# Nanobody variants against a DUF4398 domain-containing protein

The target is a DUF4398 domain-containing protein from Pseudomonadota.

Target sequence: MKNSPVLMMWLTLLCASVQAADMDAFFANAKNEKGFAASTAAGQVVAGRQRIMAACAEAKTKNPAADCACVERELGQVSDRTFYYESVLAYQAYREKVEALEADDQARYAQLKQQHAQRLSLSRRLETACGKF

Starting nanobody, numbered sequentially along the chain: QVQLQESGGGLVQAGGSLRLSCAASGSTQFIVSMGWYRQAPGKEREFVAGISFRGRTNYADSVKGRFTISRDNDTVYLQMNSLKPEDTAVYYCAAGEPLFGLADRLNYYWGQGTQVTVSS

Here is the predicted structure of the unmutated complex.
Amino acid sequence: MKNSPVLMMWLTLLCASVQAADMDAFFANAKNEKGFAASTAAGQVVAGRQRIMAACAEAKTKNPAADCACVERELGQVSDRTFYYESVLAYQAYREKVEALEADDQARYAQLKQQHAQRLSLSRRLETACGKF
Amino acid sequence: QVQLQESGGGLVQAGGSLRLSCAASGSTQFIVSMGWYRQAPGKEREFVAGISFRGRTNYADSVKGRFTISRDNDTVYLQMNSLKPEDTAVYYCAAGEPLFGLADRLNYYWGQGTQVTVSS
Repeated sequence: MKNSPVLMMWLTLLCASVQAADMDAFFANAKNEKGFAASTAAGQVVAGRQRIMAACAEAKTKNPAADCACVERELGQVSDRTFYYESVLAYQAYREKVEALEADDQARYAQLKQQHAQRLSLSRRLETACGKF
Repeated sequence: QVQLQESGGGLVQAGGSLRLSCAASGSTQFIVSMGWYRQAPGKEREFVAGISFRGRTNYADSVKGRFTISRDNDTVYLQMNSLKPEDTAVYYCAAGEPLFGLADRLNYYWGQGTQVTVSS
């Protein structure tokens, strides 16, 4: 928490600017900028988008109500930078949950599941707009 | 993209041993698990052994005590001892990574498979 008069203005921006500031802070780290550039050059960002659409198509074979056109549309509104950032968040979230699970720390595991559902804004956006698949 | 290169398959007498290897290359920074599946003719592909990024191992009941999975960086090994004719199958290496924004799901990459044949 920054102790300044700007703190009061900061509180009114918390929901939106915390996510934007988090992504800005992420890319301010040169390692993450290099990772994004390398992933883009290797076609990994494009392949990642395709994998989400393939997962939806497979889910639709078991749940015809799955709305993959909605998923494609919503995902198409997301920049490659945002998509890469969210991919790293999903990776970090998975690792943290596995570490808790393998340490047999069920309270920590449940806490992490809840925290990650709140932080993973693209996952929440897709589910809210398009339903689960 | 991730490429998986398998090796070490072949023909062996019952009671013998084989060691499979699988090297992952390409964009491997998001891989959180690697493992082995197998598919015999006319059967569904089944899980054999897996290892997490932390080194935790899991085995199918049918191979426990006979097979050992291990990892060195982006290469996993499957040591198969006391082989039985029932172990005859194509063995596939698999690597899993979380989908973007779907933290509870893994997307899997697959190798081309290596044949293991155990003669009676």

All structures and binding outcomes described here are computational predictions rather than measurements.

## 1. N107H

N107H is predicted to leave the binder holding the target about as tightly as the starting design does. In CDR3, N107 packs against target R51. Histidine keeps this contact and adds a hydrogen bond, perhaps of little value because binder E97 and Y109 already give R51 polar partners. The starting design remains the current lead.

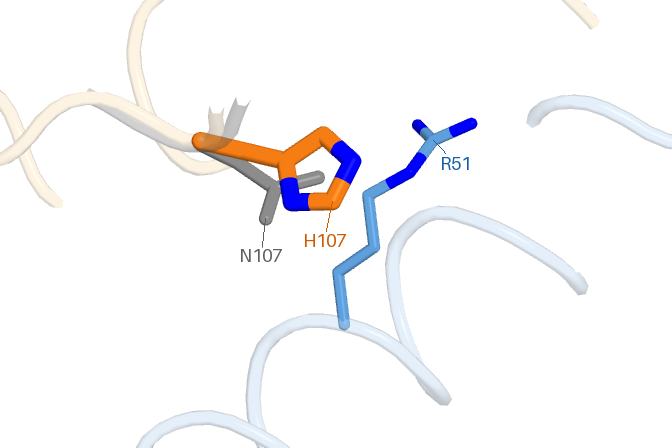
N107H beside target R51, with the old side chain in gray, the new one in orange and target residues in blue. These views use one predicted model apiece and draw its polar contacts as dashes; only those that persist from model to model count as bonds in the text.

## 2. L106F

The L106F variant shows reduced predicted binding. In the current lead, L106 of CDR3 rests against target Y94, whereas the variant cannot be placed with confidence. Phenylalanine is also hydrophobic, so its larger, rigid ring may be a poorer fit here. Leucine is retained.

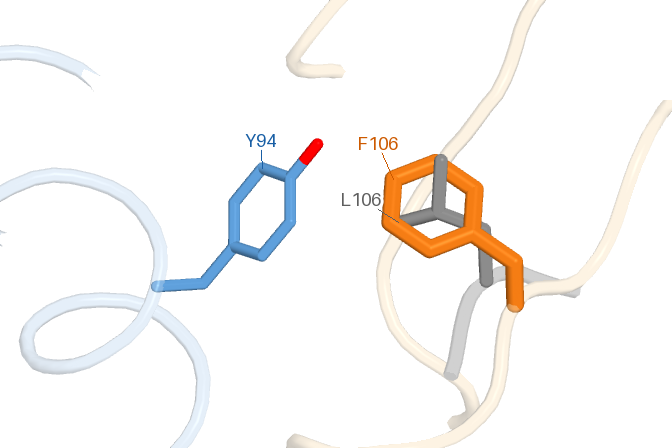
L106F with target Y94.

## 3. V32Y/R56H

Under V32Y/R56H, the modelled interface becomes much weaker. V32 in CDR1 packs against target Y91 and Y94, while R56 in CDR2 lies against target E102 and hydrogen-bonds to its backbone. Neither replacement has a reliable pose. Tyrosine could crowd the aromatic pair, and histidine lacks arginine's reach and dependable charge, but this variant cannot separate the two effects. Both edits are dropped.

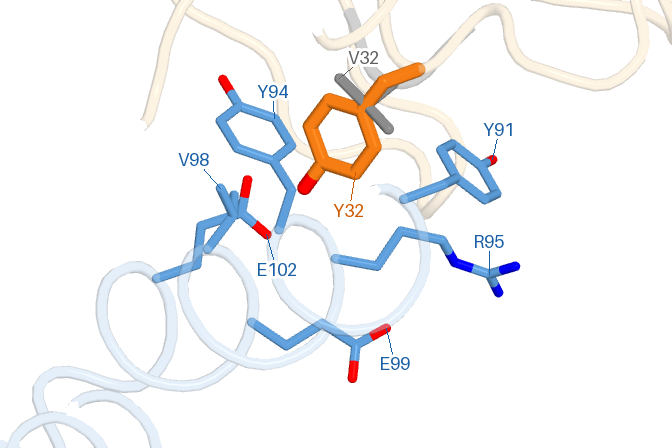
V32Y with target Y91, Y94, R95, V98, E99 and E102.

## 4. A103I

The A103I variant is expected to bind less avidly than the current lead. A103 in CDR3 contacts A90 on a target helix, and the geometry becomes uncertain with isoleucine. A side chain that branches close to the backbone may be hard to accommodate here. The edit is not kept.

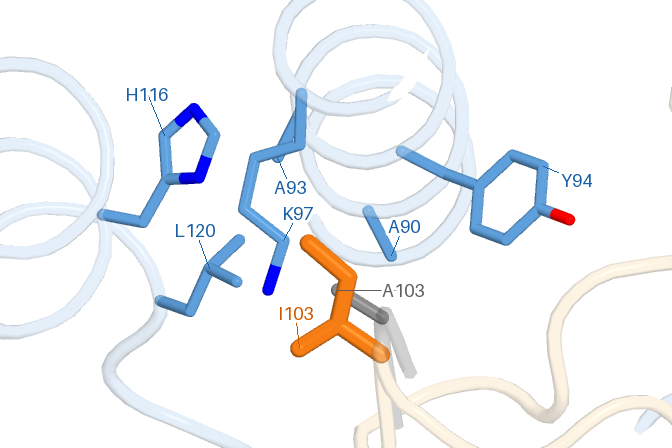
A103I with target A90, A93, Y94, K97, H116 and L120.

## 5. R56L

The R56L variant's predicted affinity decreases sharply, and no dependable pose emerges. Leucine can neither reproduce the CDR2 arginine's hydrogen bond to the target E102 backbone nor complement that residue's negative charge. A long, positive side chain seems to suit this site, a reading consistent with V32Y/R56H. Arginine stays.

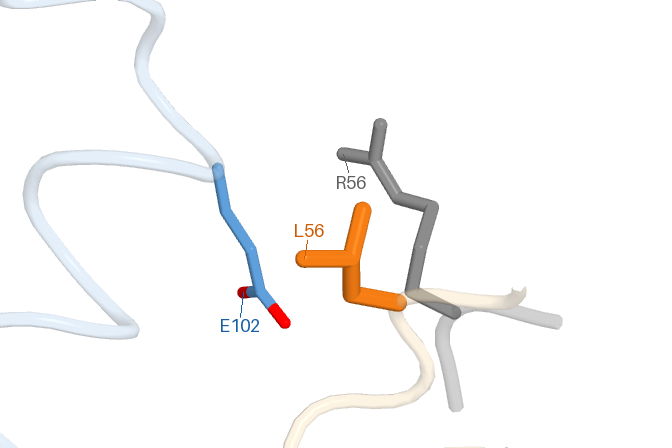
R56L with target E102.

## 6. G101R

With G101R introduced, the computed affinity holds steady. G101 in CDR3 forms a backbone hydrogen bond to target S123. Arginine instead hydrogen-bonds to the backbone of target G131 and packs against K132 and F133. The pose shifts, bringing binder F30, E97 and F100 against target S87, R51 and S123, respectively, while binder R54 loses its packing on target E102. The rearrangement appears to be an even exchange, and the current lead is unchanged.

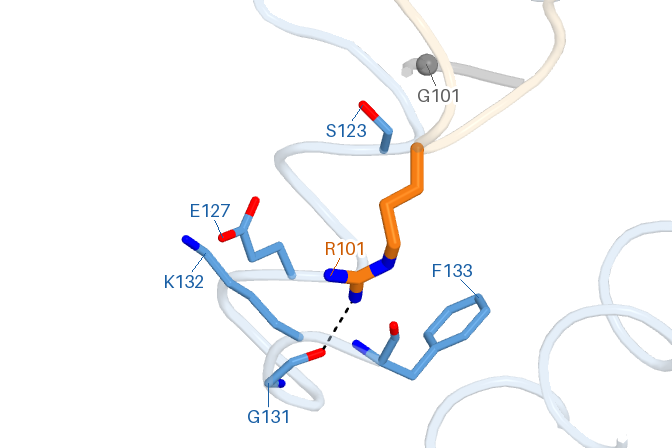
G101R with target S123, E127, G131, K132 and F133, with the old binder laid onto the new pose.

## 7. L106P

L106P is predicted to leave the binder holding the target far less tightly. The variant has no trustworthy pose, so nothing can be seen to replace leucine's packing on target Y94. Proline has less reach, restricts the backbone and removes an amide hydrogen, any of which could disturb CDR3. Together with L106F, this suggests that shape matters here as well as nonpolar character. The edit is discarded.

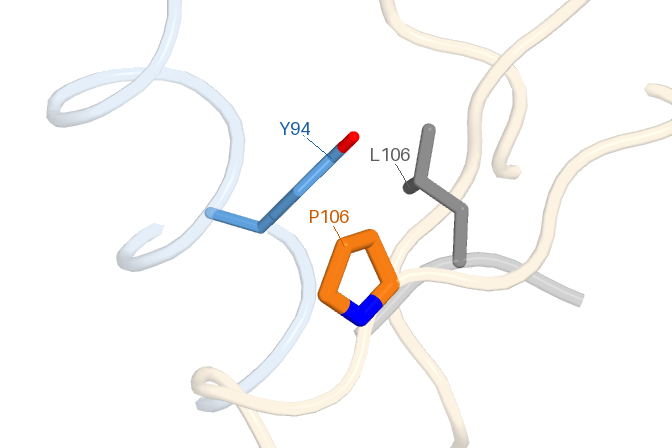
L106P with target Y94.

## 8. F30L

The F30L variant shows greatly reduced predicted binding. F30 in CDR1 packs against target Y84, V88 and Y91, a helical patch well suited to an aromatic ring. With leucine, the arrangement of the complex is uncertain. The smaller aliphatic side chain probably cannot cover the patch or match ring-to-ring packing, and phenylalanine is retained.

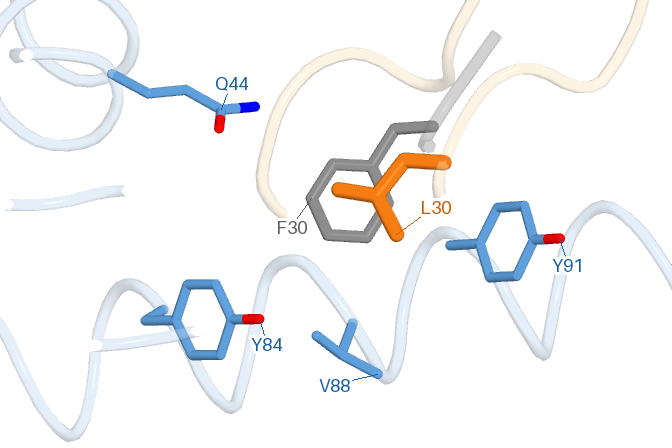
F30L with target Q44, Y84, V88 and Y91.

## 9. S27N

Under S27N, the modelled interface becomes neither stronger nor weaker. At this CDR1 position, serine and asparagine both lie against target Q44, and the amide gains no hydrogen bond. Either small polar residue seems adequate, and the current lead keeps serine.

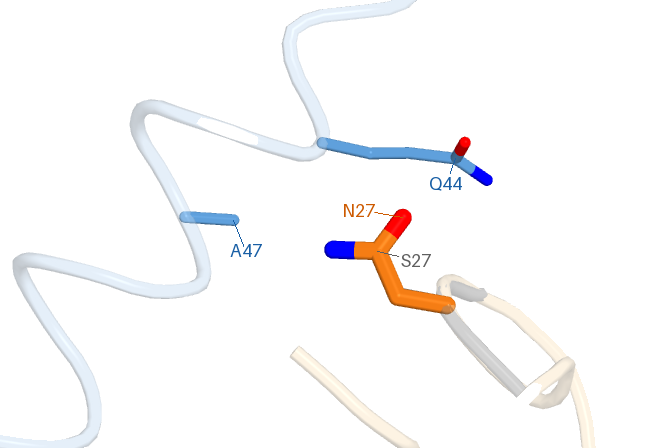
S27N with target Q44 and A47, with the old binder laid onto the new pose.

## 10. S52N

The S52N variant is expected to bind more avidly than the current lead. S52 in CDR2 hydrogen-bonds to target E102, as does asparagine. Nearby, binder R54 loses its packing on E102, and binder R56 loses its hydrogen bond to that residue's backbone. The longer amide may meet the glutamate at a better angle, although the contacts alone do not explain the gain. The R56 backbone bond appears dispensable, so the cost of R56L may lie more in charge or reach. S52N is carried forward in the current lead.

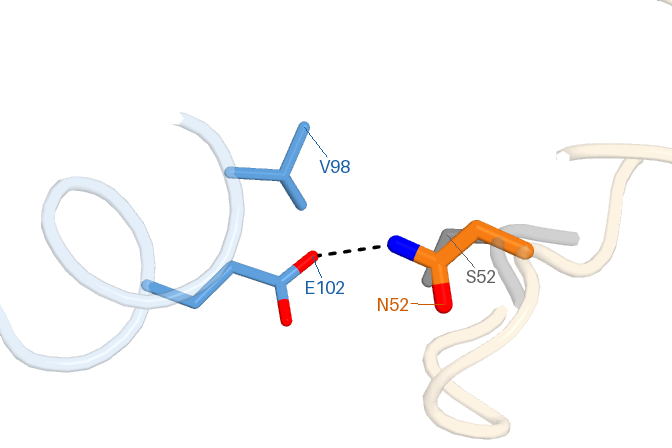
S52N with target V98 and E102.

## 11. F100V

The F100V variant's predicted affinity increases. In the current lead, F100 of CDR3 contacts target G48, R51, F83 and S87. Valine keeps F83 and S87, gives up G48 and R51, and reaches E86. Binder L102 and R105 also lose their packing on target S123 and F133, respectively. Since the gain comes despite these losses, a compact hydrophobic side chain may simply seat more comfortably against the helix. F100V joins S52N in the current lead.

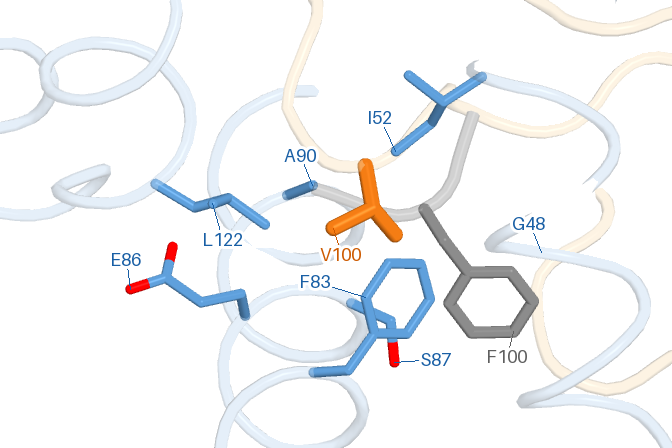
F100V with target G48, I52, F83, E86, S87, A90 and L122.

## 12. V32H

With V32H introduced, the computed affinity falls steeply. Valine in CDR1 touches both target Y91 and Y94, whereas histidine retains only Y94. A new contact between binder F30 and target S87 does not compensate. The tyrosine pair seems to favor a small nonpolar partner over a larger polar ring, which also fits V32Y/R56H. Valine stays.

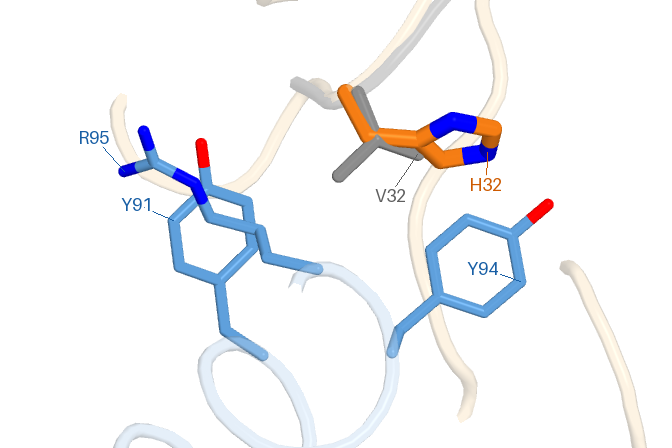
V32H with target Y91, Y94 and R95.

## 13. A103R

A103R is predicted to leave the binder holding the target more tightly. In the current lead, A103 of CDR3 only grazes target S123. Arginine extends to pack against target A117 and L120 and forms a salt bridge with E127. Unlike the isoleucine tried earlier, on the starting design, it is slender near the backbone and long enough to deliver a charge to an acidic partner, which plausibly explains the difference. A103R is added to the current lead.

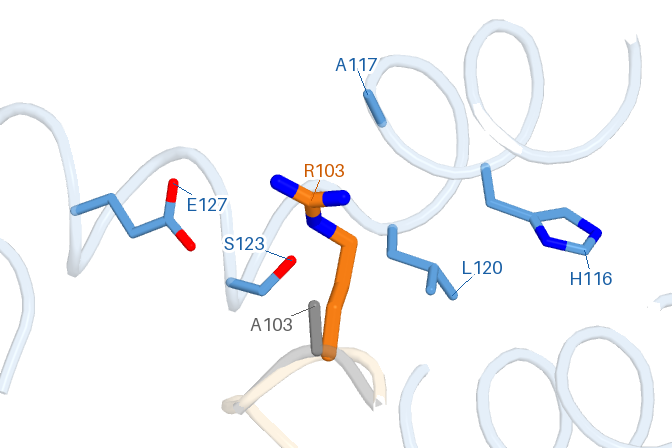
A103R with target H116, A117, L120, S123 and E127.

## 14. N107H

The N107H variant, now made on S52N/F100V/A103R, shows essentially unchanged predicted binding. Histidine again adds a hydrogen bond to the existing packing on target R51. At the binder's N terminus, Q1 trades a contact with target A47 for a backbone hydrogen bond to target Q44. An added hydrogen bond thus need not bring a net benefit, and the edit is not adopted here.

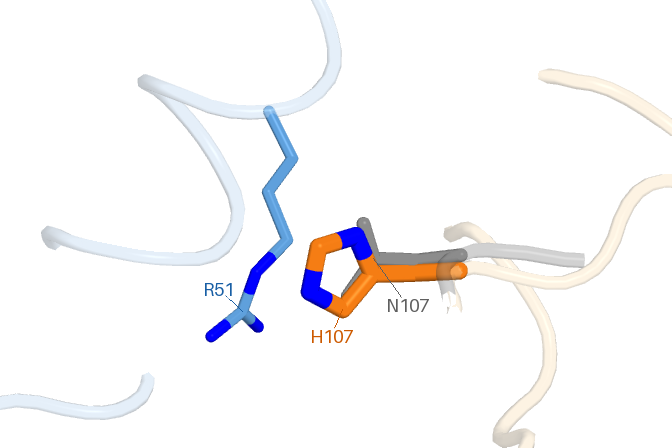
N107H with target R51.

## 15. R103T/L106V

Under R103T/L106V, the modelled interface becomes weaker. Both edits lie in CDR3. Threonine gives up arginine's salt bridge to target E127 and its packing on A117 and L120, and merely brushes S123. Valine, like leucine, still contacts target Y94. Elsewhere, binder F30 gains packing on target S87 and binder E97 a hydrogen bond to target Q44, while binder P98 loses contact with target A90. Removing the arginine is a plausible cause, given A103R, but a contribution from L106V cannot be excluded. Neither edit is kept.

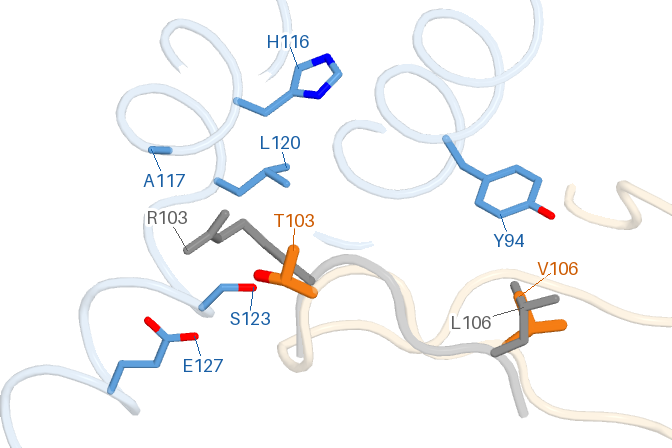
R103T/L106V with target Y94, H116, A117, L120, S123 and E127.

## 16. L99I/N107H

The L99I/N107H variant is expected to bind more avidly than the current lead. In CDR3, L99 packs against target R51, whereas isoleucine only skims R51 and I52. H107 again packs on R51 and hydrogen-bonds to it. Binder F30 gains contacts with target Q44 and S87, and binder Q1 loses target A47.

Because N107H alone makes little difference on the same background, the gain points to L99I, either by itself or in concert with histidine. Isoleucine's slight contacts do not explain it, although its branching might alter how the loop sits. Both edits are carried forward.

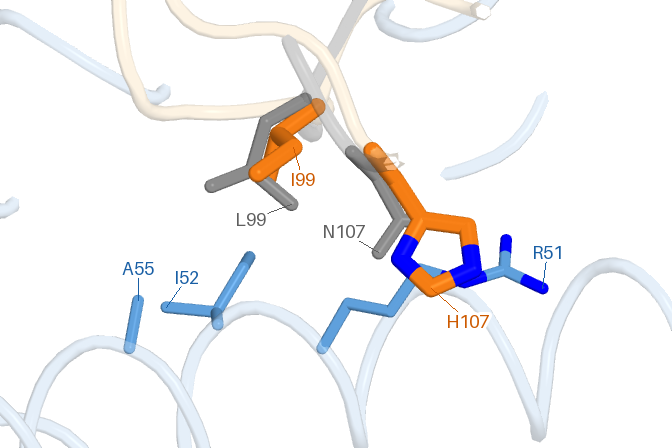
L99I/N107H with target R51, I52 and A55.

## The final design and the target's preferences

The best design overall is S52N/L99I/F100V/A103R/N107H. It has a confidently modelled interface and is predicted to bind far better than the starting nanobody.

Final sequence: QVQLQESGGGLVQAGGSLRLSCAASGSTQFIVSMGWYRQAPGKEREFVAGINFRGRTNYADSVKGRFTISRDNDTVYLQMNSLKPEDTAVYYCAAGEPIVGLRDRLHYYWGQGTQVTVSS

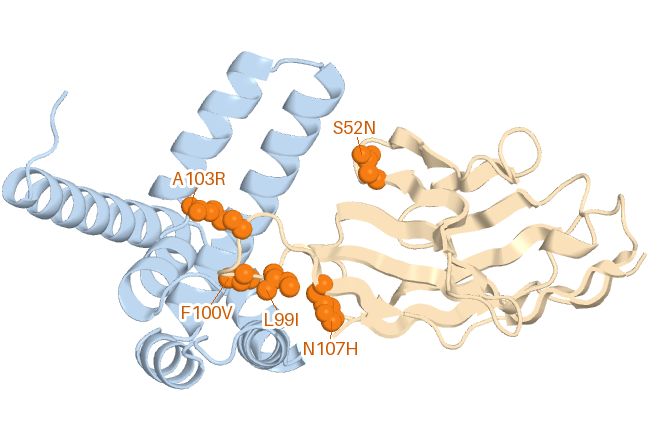
The whole final complex, with the target in pale blue, the binder in pale orange and side chains that differ from the start as orange spheres.

Against the target's tyrosine-rich helix, the predictions favor closely fitted nonpolar side chains. These are an aromatic ring at binder position 30 for target Y84, V88 and Y91, a small valine at 32 for Y91 and Y94, and leucine at 106 for Y94. At binder position 100, facing target F83, E86 and S87, they prefer valine to phenylalanine.

Around this core, they favor complementary polar groups. Binder N52, R54 and R56 meet the acidic patch formed by target E99 and E102. A long, positive residue at binder position 103 reaches target E127, although it also lies near the like-charged K132. Target R51 is met by binder E97, H107 and Y109, with the nearby I99 favored in combination with H107. The salt bridge from binder D104 to target K97 and the packing of binder F53 on target R95, V98 and E99 persist in the final design, but no edit tests their importance.

The predictions argue against leucine at binder position 30, larger polar rings at 32, removing the charge at 56, isoleucine at 103, and phenylalanine or proline at 106. Positions 27, 101 and 107 tolerate the single edits tried without clear benefit. Overall, the predictions favor side chains whose shape and charge match the local target surface over those that merely add contacts.